Replacements in an antibody Fv against a PilZ domain protein

The target was a PilZ domain-containing protein from Bacillaceae. Its site combined several strands, their neighbouring loops and a helix, with hydrophobic side chains lying among acidic ones.

Target sequence: MLYKRNEYFRYTFEEPFKATFRLIKDASETSPEEISKKGNCKMIDISPKGVKMYSELFIAIDKLNHVELQFQLDETPMQIIGEFIWSRRQKEGFEYGVRLMGDEVSESLIISELKSRRKKELELKK

Starting Fv: VH: EVQLVESGGGLVKPGGSLKLSCAASGFNFFIYFMSWVRQTPEKRLEWVATISRFGGKTYYPDSVKGRFTISRDNAKNSLYLQMSSLRSEDTAMYYCARHPAMSAPAGQLDYWGQGTSVTVSS VL: EIVLTQSPALMAASPGEKVTITCSVSLSTSYEFSFWYQQKSETSPKPWIYGEDNLMSGVPVRFSGSGSGTSYSLTISSMEAEDAATYYCQQSYSSNTTFGGGTKLEIK

Here is the predicted structure of the unmutated complex.
């Protein structure tokens, strides 16, 4: 079952959520994949299929196709590959749209962790 | 459509070596951690090795550490297990298995191949 | 180092009976999920359940998972002949993966 807070829509963090990433240049017949050093970013929103993230780092997304995101929404640390879809310049950095390259199990795990996190957030506001 | 096809099993004497292969198709191989899991004649399932998406990290139980090497070639959509110093207790059906795309280092193995049989006997 | 103790190792159930298979974990982990596999004769294990009530596609709703900490279970609310199989639990900790010893479930 898909996450259904307003059916299929994303979870927006109250404050941008800390995460890390690595940039990936795809392997080819003539060269291996290349993986960057760890960078810091903030997630603005997340759904089972996508993330909007912010970073001060300029990323030439048309030359680098994939990103490995690392984050922990609640109990389970997670790593997932994503595909850059768009970028948008901001005053102090850049926003990037990332499509998560997942499967049924990974999407269900994101939903489960967001439900648990939201429940804990509501308890703290009491 | 997801397929994992193991090969390279056979009969080998104790102390010998064998290299298993797993051909992957129907999915983007590089986004997944991959594992080898074996099933003994007594039907116990034993984890053998795990490799990260790009091969930078490998994990083994103490029972095979130093004797087995997991590797992958993402350009060929292939996973490998090099086994050496084989013992009779290594006799098993060896499965290639895929972790979910959102891997922690741990997780369910969501697709398994049909296996390749390894027999270590005098 | 995590050890999984699965019980019973062998059981039989009549059609319609409730079946419970237990997986005890030697140490509580930060990952509060259990993973279950069904294996029928001459086939590879199939992922069956992960976490509480997360059934893999095609798994009948009579199956459920539960538990936390050091004790997890798989339950069949009403046994059917097609449920006869061997069931394995799995846990992972610190990049290590461990399976239970298996429970062979037979139909009476």
């Amino acid at each position: 079952m898909l996450y259904k807070r307003n059916e299929y829509f994303r979870y927006t963090f109250e404050e941008p959520f800390k995460a890390t990433f690595r940039l990936i240049k795809d392997a080819s017949e003539t060269s291996p994949e290349e993986i960057s050093k760890k960078g810091n970013c903030k997630m603005i929103d997340i759904s089972p299929k996508g993330v909007k993230m912010y970073s001060e780092l300029f990323i030439a997304i048309d030359k680098l196709n994939h990103v490995e995101l690392q984050f922990q929404l609640d109990e389970t640390p997670m790593q997932i590959i994503g595909e850059f879809i768009w970028s948008r310049r901001q005053k102090e950095g850049f926003e990037y749209g990332v499509r998560l390259m997942g499967d049924e199990v990974s999407e269900s795990l994101i939903i489960s962790e967001l439900k648990s996190r939201r429940k804990k957030e509501l308890e703290l506001k009491k | 459509e997801v397929q994992l096809v193991e090969s390279g099993g056979g009969l080998v004497k104790p102390g010998g070596s064998l290299k298993l292969s797993c051909a992957a198709s129907g999915f983007n191989f590089f986004i997944y951690f991959m594992s080898w899991v074996r099933q003994t004649p007594e039907k116990r399932l034993e984890w053998v090795a795990t490799i990260s998406r790009f091969g930078g990290k490998t994990y083994y139980p103490d029972s095979v550490k130093g004797r087995f090497t997991i590797s992958r070639d993402n350009a060929k959509n292939s996973l490998y297990l090099q086994m050496s110093s084989l013992r009779s207790e290594d006799t098993a059906m060896y499965y290639c298995a895929r972790h979910p795309a959102m891997s922690a280092p741990a997780g369910q193995l969501d697709y398994w191949g049909q296996g390749t049989s390894v027999t270590v006997s005098s | 180092e995590i050890v999984l103790t699965q019980s019973p190792a062998l059981m039989a159930a009549s059609p319609g009976e409730k079946v419970t298979i237990t997986c005890s974990v030697s140490l509580s982990t930060s990952y509060e999920f259990s993973f279950w596999y069904q294996q029928k004769s001459e086939t590879s294990p199939k992922p069956w359940i992960y976490g509480e009530d997360n059934l893999m596609s095609g798994v009948p709703v009579r199956f459920s998972g539960s538990g936390s900490g050091t004790s997890y279970s798989l339950t069949i609310s009403s046994m059917e002949a097609e449920d006869a199989a061997t069931y394995y639990c799995q846990q992972s900790y610190s990049s290590n993966t461990t399976f239970g010893g298996g429970t062979k479930l037979e139909i009476k």

All structures and effects on binding were computed rather than measured. H: and L: mark the antibody's heavy and light chains, each numbered sequentially, and unprefixed residues belong to the target.

L:E52→A, in CDR-L2, was predicted to strengthen binding. Neither side chain touched the target steadily, so direct contacts did not explain the gain, though shedding a negative charge may have suited the acidic site. This variant became the parent sequence, the base for further replacements.

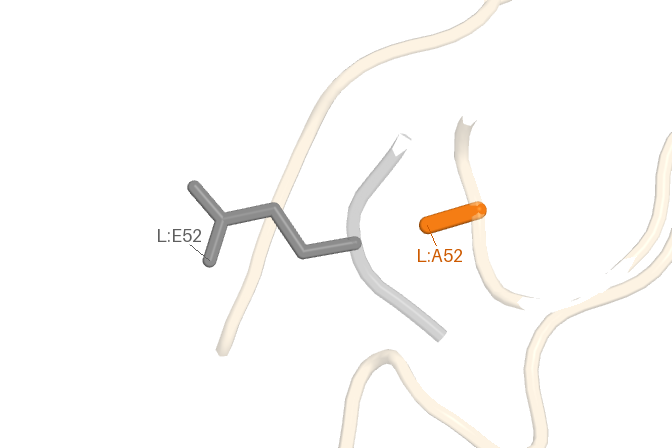
L:E52→A, with no target residue near enough to draw; close-ups show old side chains in gray, new ones in orange and target residues in blue. These views use one predicted model apiece and draw its polar contacts as dashes; the description keeps to bonds found in a majority of the models.

When introduced together, H:F30→V, H:M102→D, H:S103→D and L:Y31→T greatly impaired predicted binding. In the parent sequence, H:F30 of CDR-H1 lay against P32 and H66, and L:Y31 grazed S112. In CDR-H3, H:M102 nestled among M78, Q79, I80, S106 and I110, while H:S103 paired backbones with Q79. The variant could not be placed reliably. Burying aspartate in a largely hydrophobic pocket was probably costly, but its effect was not isolated.

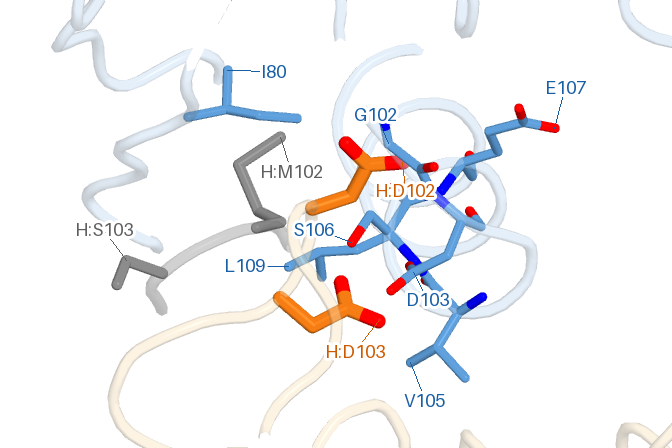
H:M102→D and H:S103→D overlaid on the parent pose, near I80, D103 and S106.

Set against the parent sequence, the variant with H:F30→H and H:Y32→G was computed to bind far less well. It exchanged the phenyl ring beside P32 and H66 for a more polar one and removed a tyrosine that brushed D103. No dependable pose emerged to show which mattered.

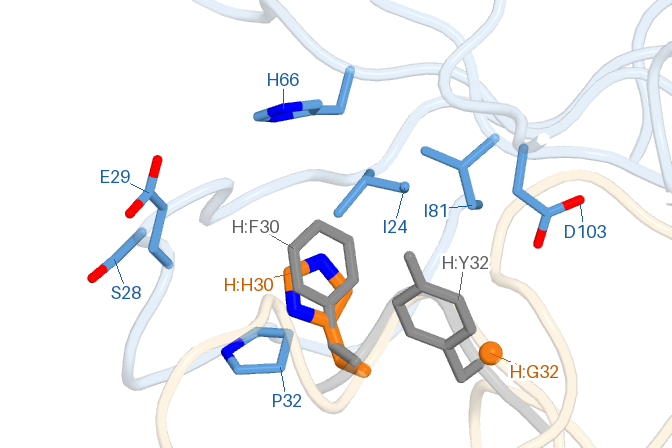
H:F30→H and H:Y32→G overlaid on the parent pose, near P32, H66 and D103.

For H:F30→S with L:E32→N, the predicted change in binding was a large decrease. L:E32, in CDR-L1, had rested on L109 near the like-charged E113. Any relief from neutralizing it may have been outweighed by losing the H:F30 ring, although the variant's placement was uncertain.

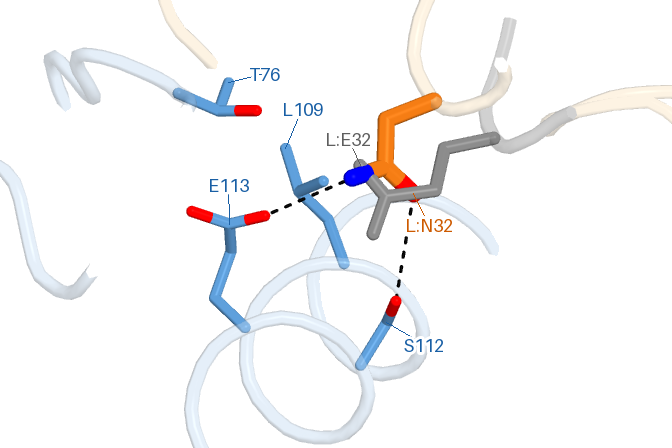
L:E32→N with T76, L109, S112 and E113.

Under H:A104→G, modelled binding was much worse. This CDR-H3 alanine had only skimmed T76, P77 and L109, and glycine skimmed Q79. However, the pose shifted: despite new contacts in CDR-H1, H:P100 left V105 and H:A101 lost its backbone hydrogen bond to D103. Glycine's flexibility may have unsettled the loop.

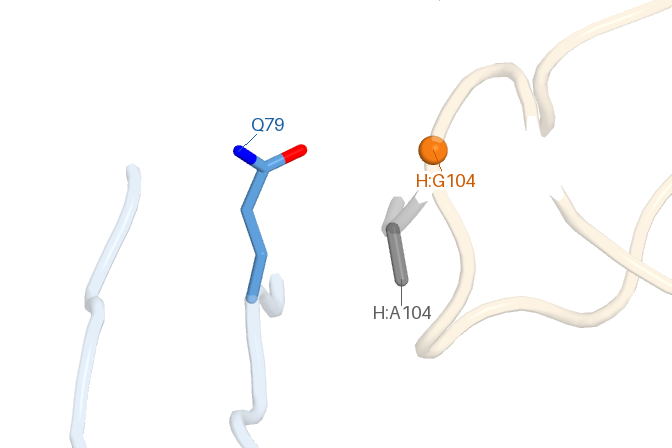
H:A104→G beside Q79, with the old binder overlaid on the new pose.

H:F30→L with H:S103→N made for a much poorer predicted binder. Leucine scarcely reached H66 and M101, whereas asparagine kept the backbone pairing with Q79 and added hydrogen bonds to the backbones of P77 and Q79. The binder shifted, and H:R53 lost both its hydrogen bonds to Q79. The new bonds apparently could not repay the losses.

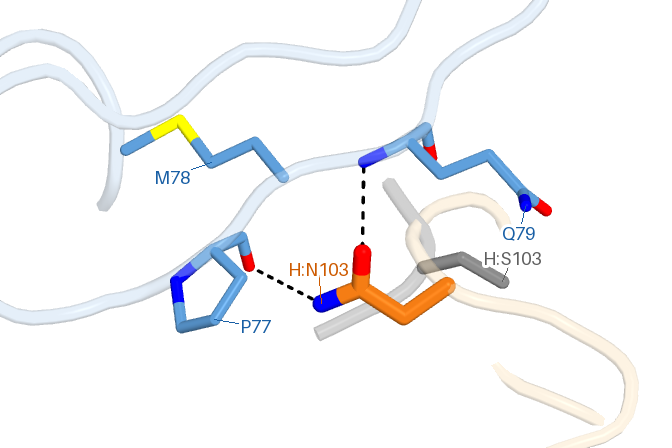
H:S103→N with P77, M78 and Q79.

H:F30→E alone sharply weakened predicted binding. With the ring against P32 and H66 gone, no trustworthy pose was found. A carboxylate was presumably a poor substitute for a broad nonpolar surface, especially beside an acidic target loop.

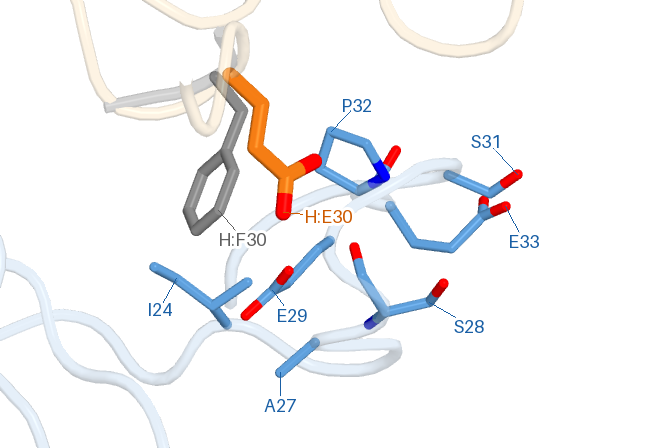
H:F30→E overlaid on the parent pose, near I24, E29, P32 and E33.

When introduced into CDR-H2, H:R53→K impaired predicted binding. Lysine preserved the salt bridge to E68, the hydrogen bond to the Q79 backbone and the contact with I81, but lost the bond to the Q79 side chain. Arginine's branched guanidinium group probably served these several partners better than a single amine.

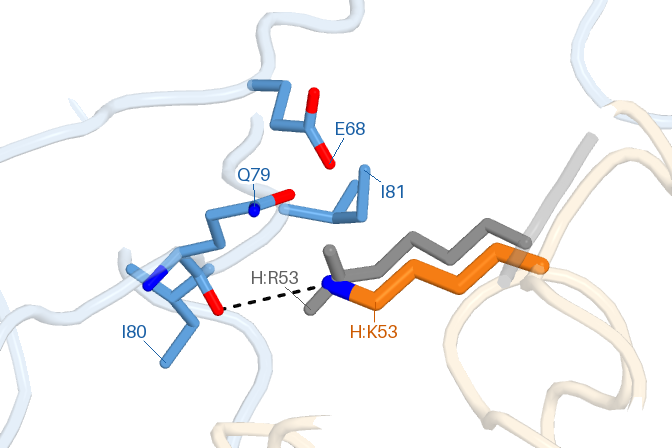
H:R53→K with E68, Q79, I80 and I81.

Compared with the parent sequence, the variant carrying H:N28→Y and H:F30→S was far inferior in predicted binding. H:N28 had made only glancing contact with M101, and the new interface could not be modelled with confidence. Loss of the phenylalanine was again a plausible cause, leaving the tyrosine's own effect unknown.

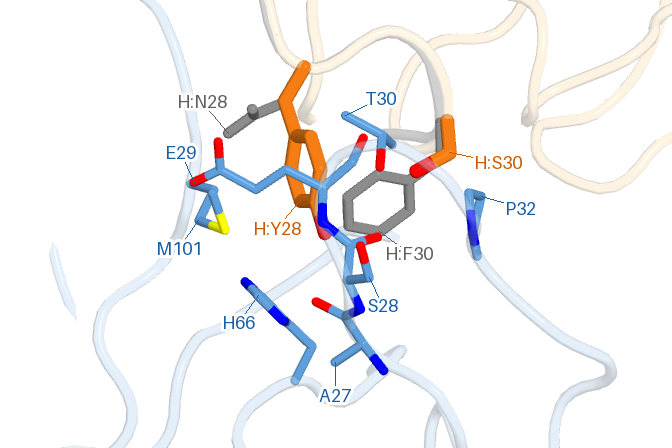
H:N28→Y and H:F30→S overlaid on the parent pose, near P32, H66 and M101.

For H:F54→L with L:E32→D, the computed change in binding was a decrease. The CDR-H2 phenylalanine had covered I24, P32 and I35, whereas leucine met E33 and I35. The shorter aspartate lost the contact with L109. Reduced packing at either position could have been responsible.

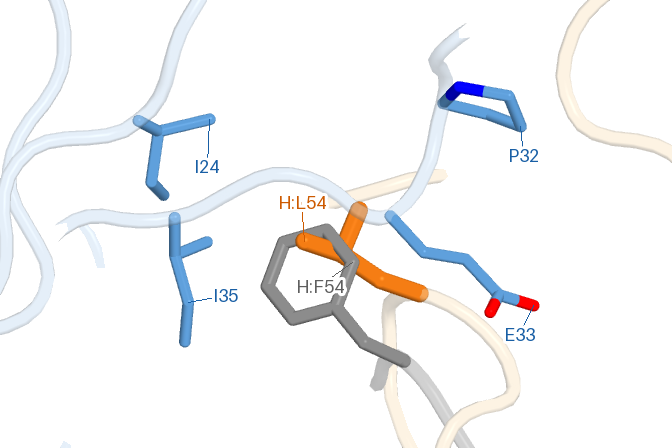
H:F54→L with I24, P32, E33 and I35.

Under H:R53→I and L:L55→G, expected binding was much worse. Isoleucine could supply neither arginine's salt bridge to E68 nor its hydrogen bonds to Q79, while L:L55 had merely grazed E104. That made the arginine the likelier loss, but there was no reliable pose, and glycine might also have loosened CDR-L2.

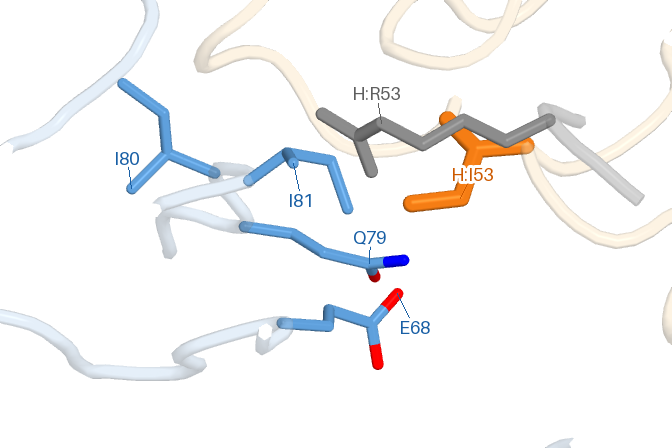
H:R53→I with E68, Q79, I80 and I81.

H:M102→I with L:N54→R made for a better predicted binder. Isoleucine stayed against M78, I80, S106 and I110 and reached L109, giving up the Q79 contact and a backbone hydrogen bond to S106. In CDR-L2, arginine turned a faint contact with S108 into a hydrogen bond. Either the branched hydrophobe or the longer polar side chain may have gripped the helix better. Both entered the parent sequence.

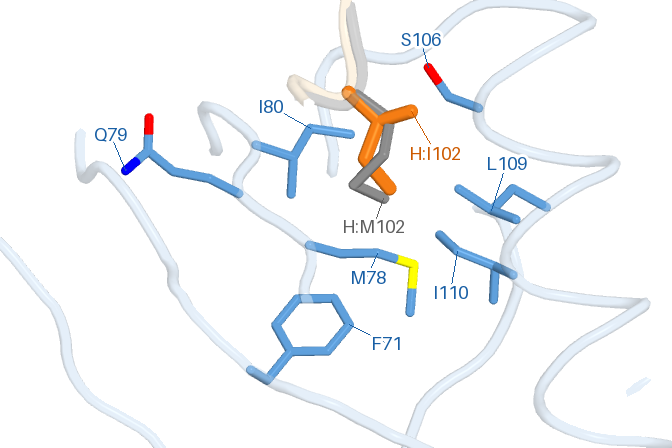
H:M102→I among M78, I80, S106, L109 and I110.

Together, H:N28→K, H:A104→P, H:L109→F and H:D110→L strengthened predicted binding. Lysine settled against H66 and M101, where asparagine had hardly touched M101. Leucine replaced an aspartate close to the like-charged D103 and leaned on V105, plausibly trading repulsion for hydrophobic contact. Proline lightly touched T76, P77 and L109 and may have stiffened CDR-H3, while H:F109, like the leucine before it, made no steady contact. None could be credited alone, and all four were carried forward.

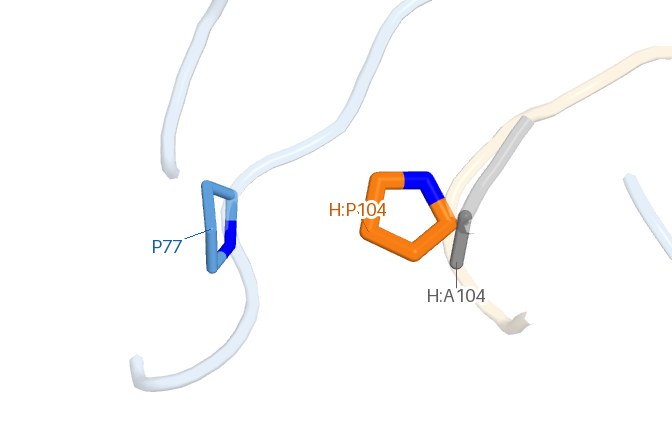
H:A104→P beside P77.

When introduced into this new parent sequence, H:F30→G severely impaired predicted binding. The ring had been lying against I24, E33 and H66, and glycine kept none of these contacts. Farther away, H:A101 and H:I102 lost their backbone hydrogen bonds to S106, suggesting that the ring helped seat the wider interface. The replacement was not kept.

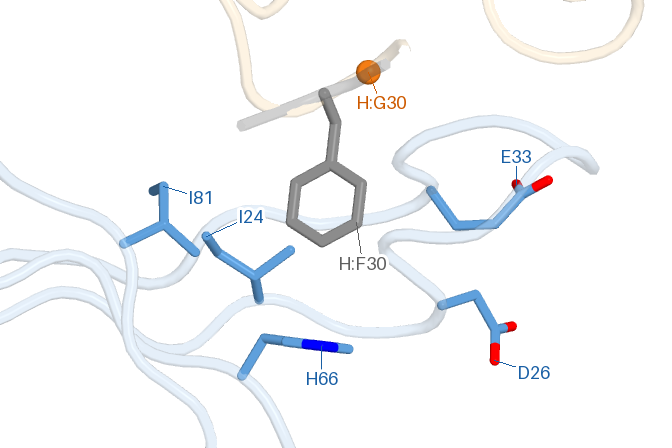
H:F30→G with I24, E33, H66 and I81.

The best design therefore carried H:N28→K, H:M102→I, H:A104→P, H:L109→F, H:D110→L, L:E52→A and L:N54→R. It was predicted to bind far better than the starting Fv, through a confidently modelled interface.

Final Fv: VH: EVQLVESGGGLVKPGGSLKLSCAASGFKFFIYFMSWVRQTPEKRLEWVATISRFGGKTYYPDSVKGRFTISRDNAKNSLYLQMSSLRSEDTAMYYCARHPAISPPAGQFLYWGQGTSVTVSS VL: EIVLTQSPALMAASPGEKVTITCSVSLSTSYEFSFWYQQKSETSPKPWIYGADRLMSGVPVRFSGSGSGTSYSLTISSMEAEDAATYYCQQSYSSNTTFGGGTKLEIK

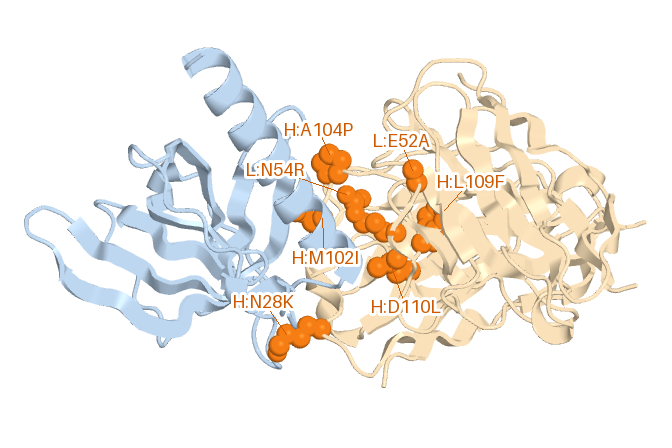
The final complex, with the target pale blue, the binder pale orange and side chains differing from the start as orange spheres.

Overall, the predictions favored phenylalanine at H:30 against H66, arginine at H:53 linking E68 and Q79, and a hydrophobic side chain at H:102 among M78, I80 and I110, next to the backbone pairing of H:S103 with Q79. With less certainty, because the replacements came in groups, they favored an aromatic ring at H:54, lysine at H:28, proline at H:104, leucine at H:110 and a long hydrogen-bond donor at L:54. They disfavored giving up H:F30, exchanging H:R53 even for lysine, and placing glycine at H:104, and they generally leaned away from acidic side chains near this already acidic site.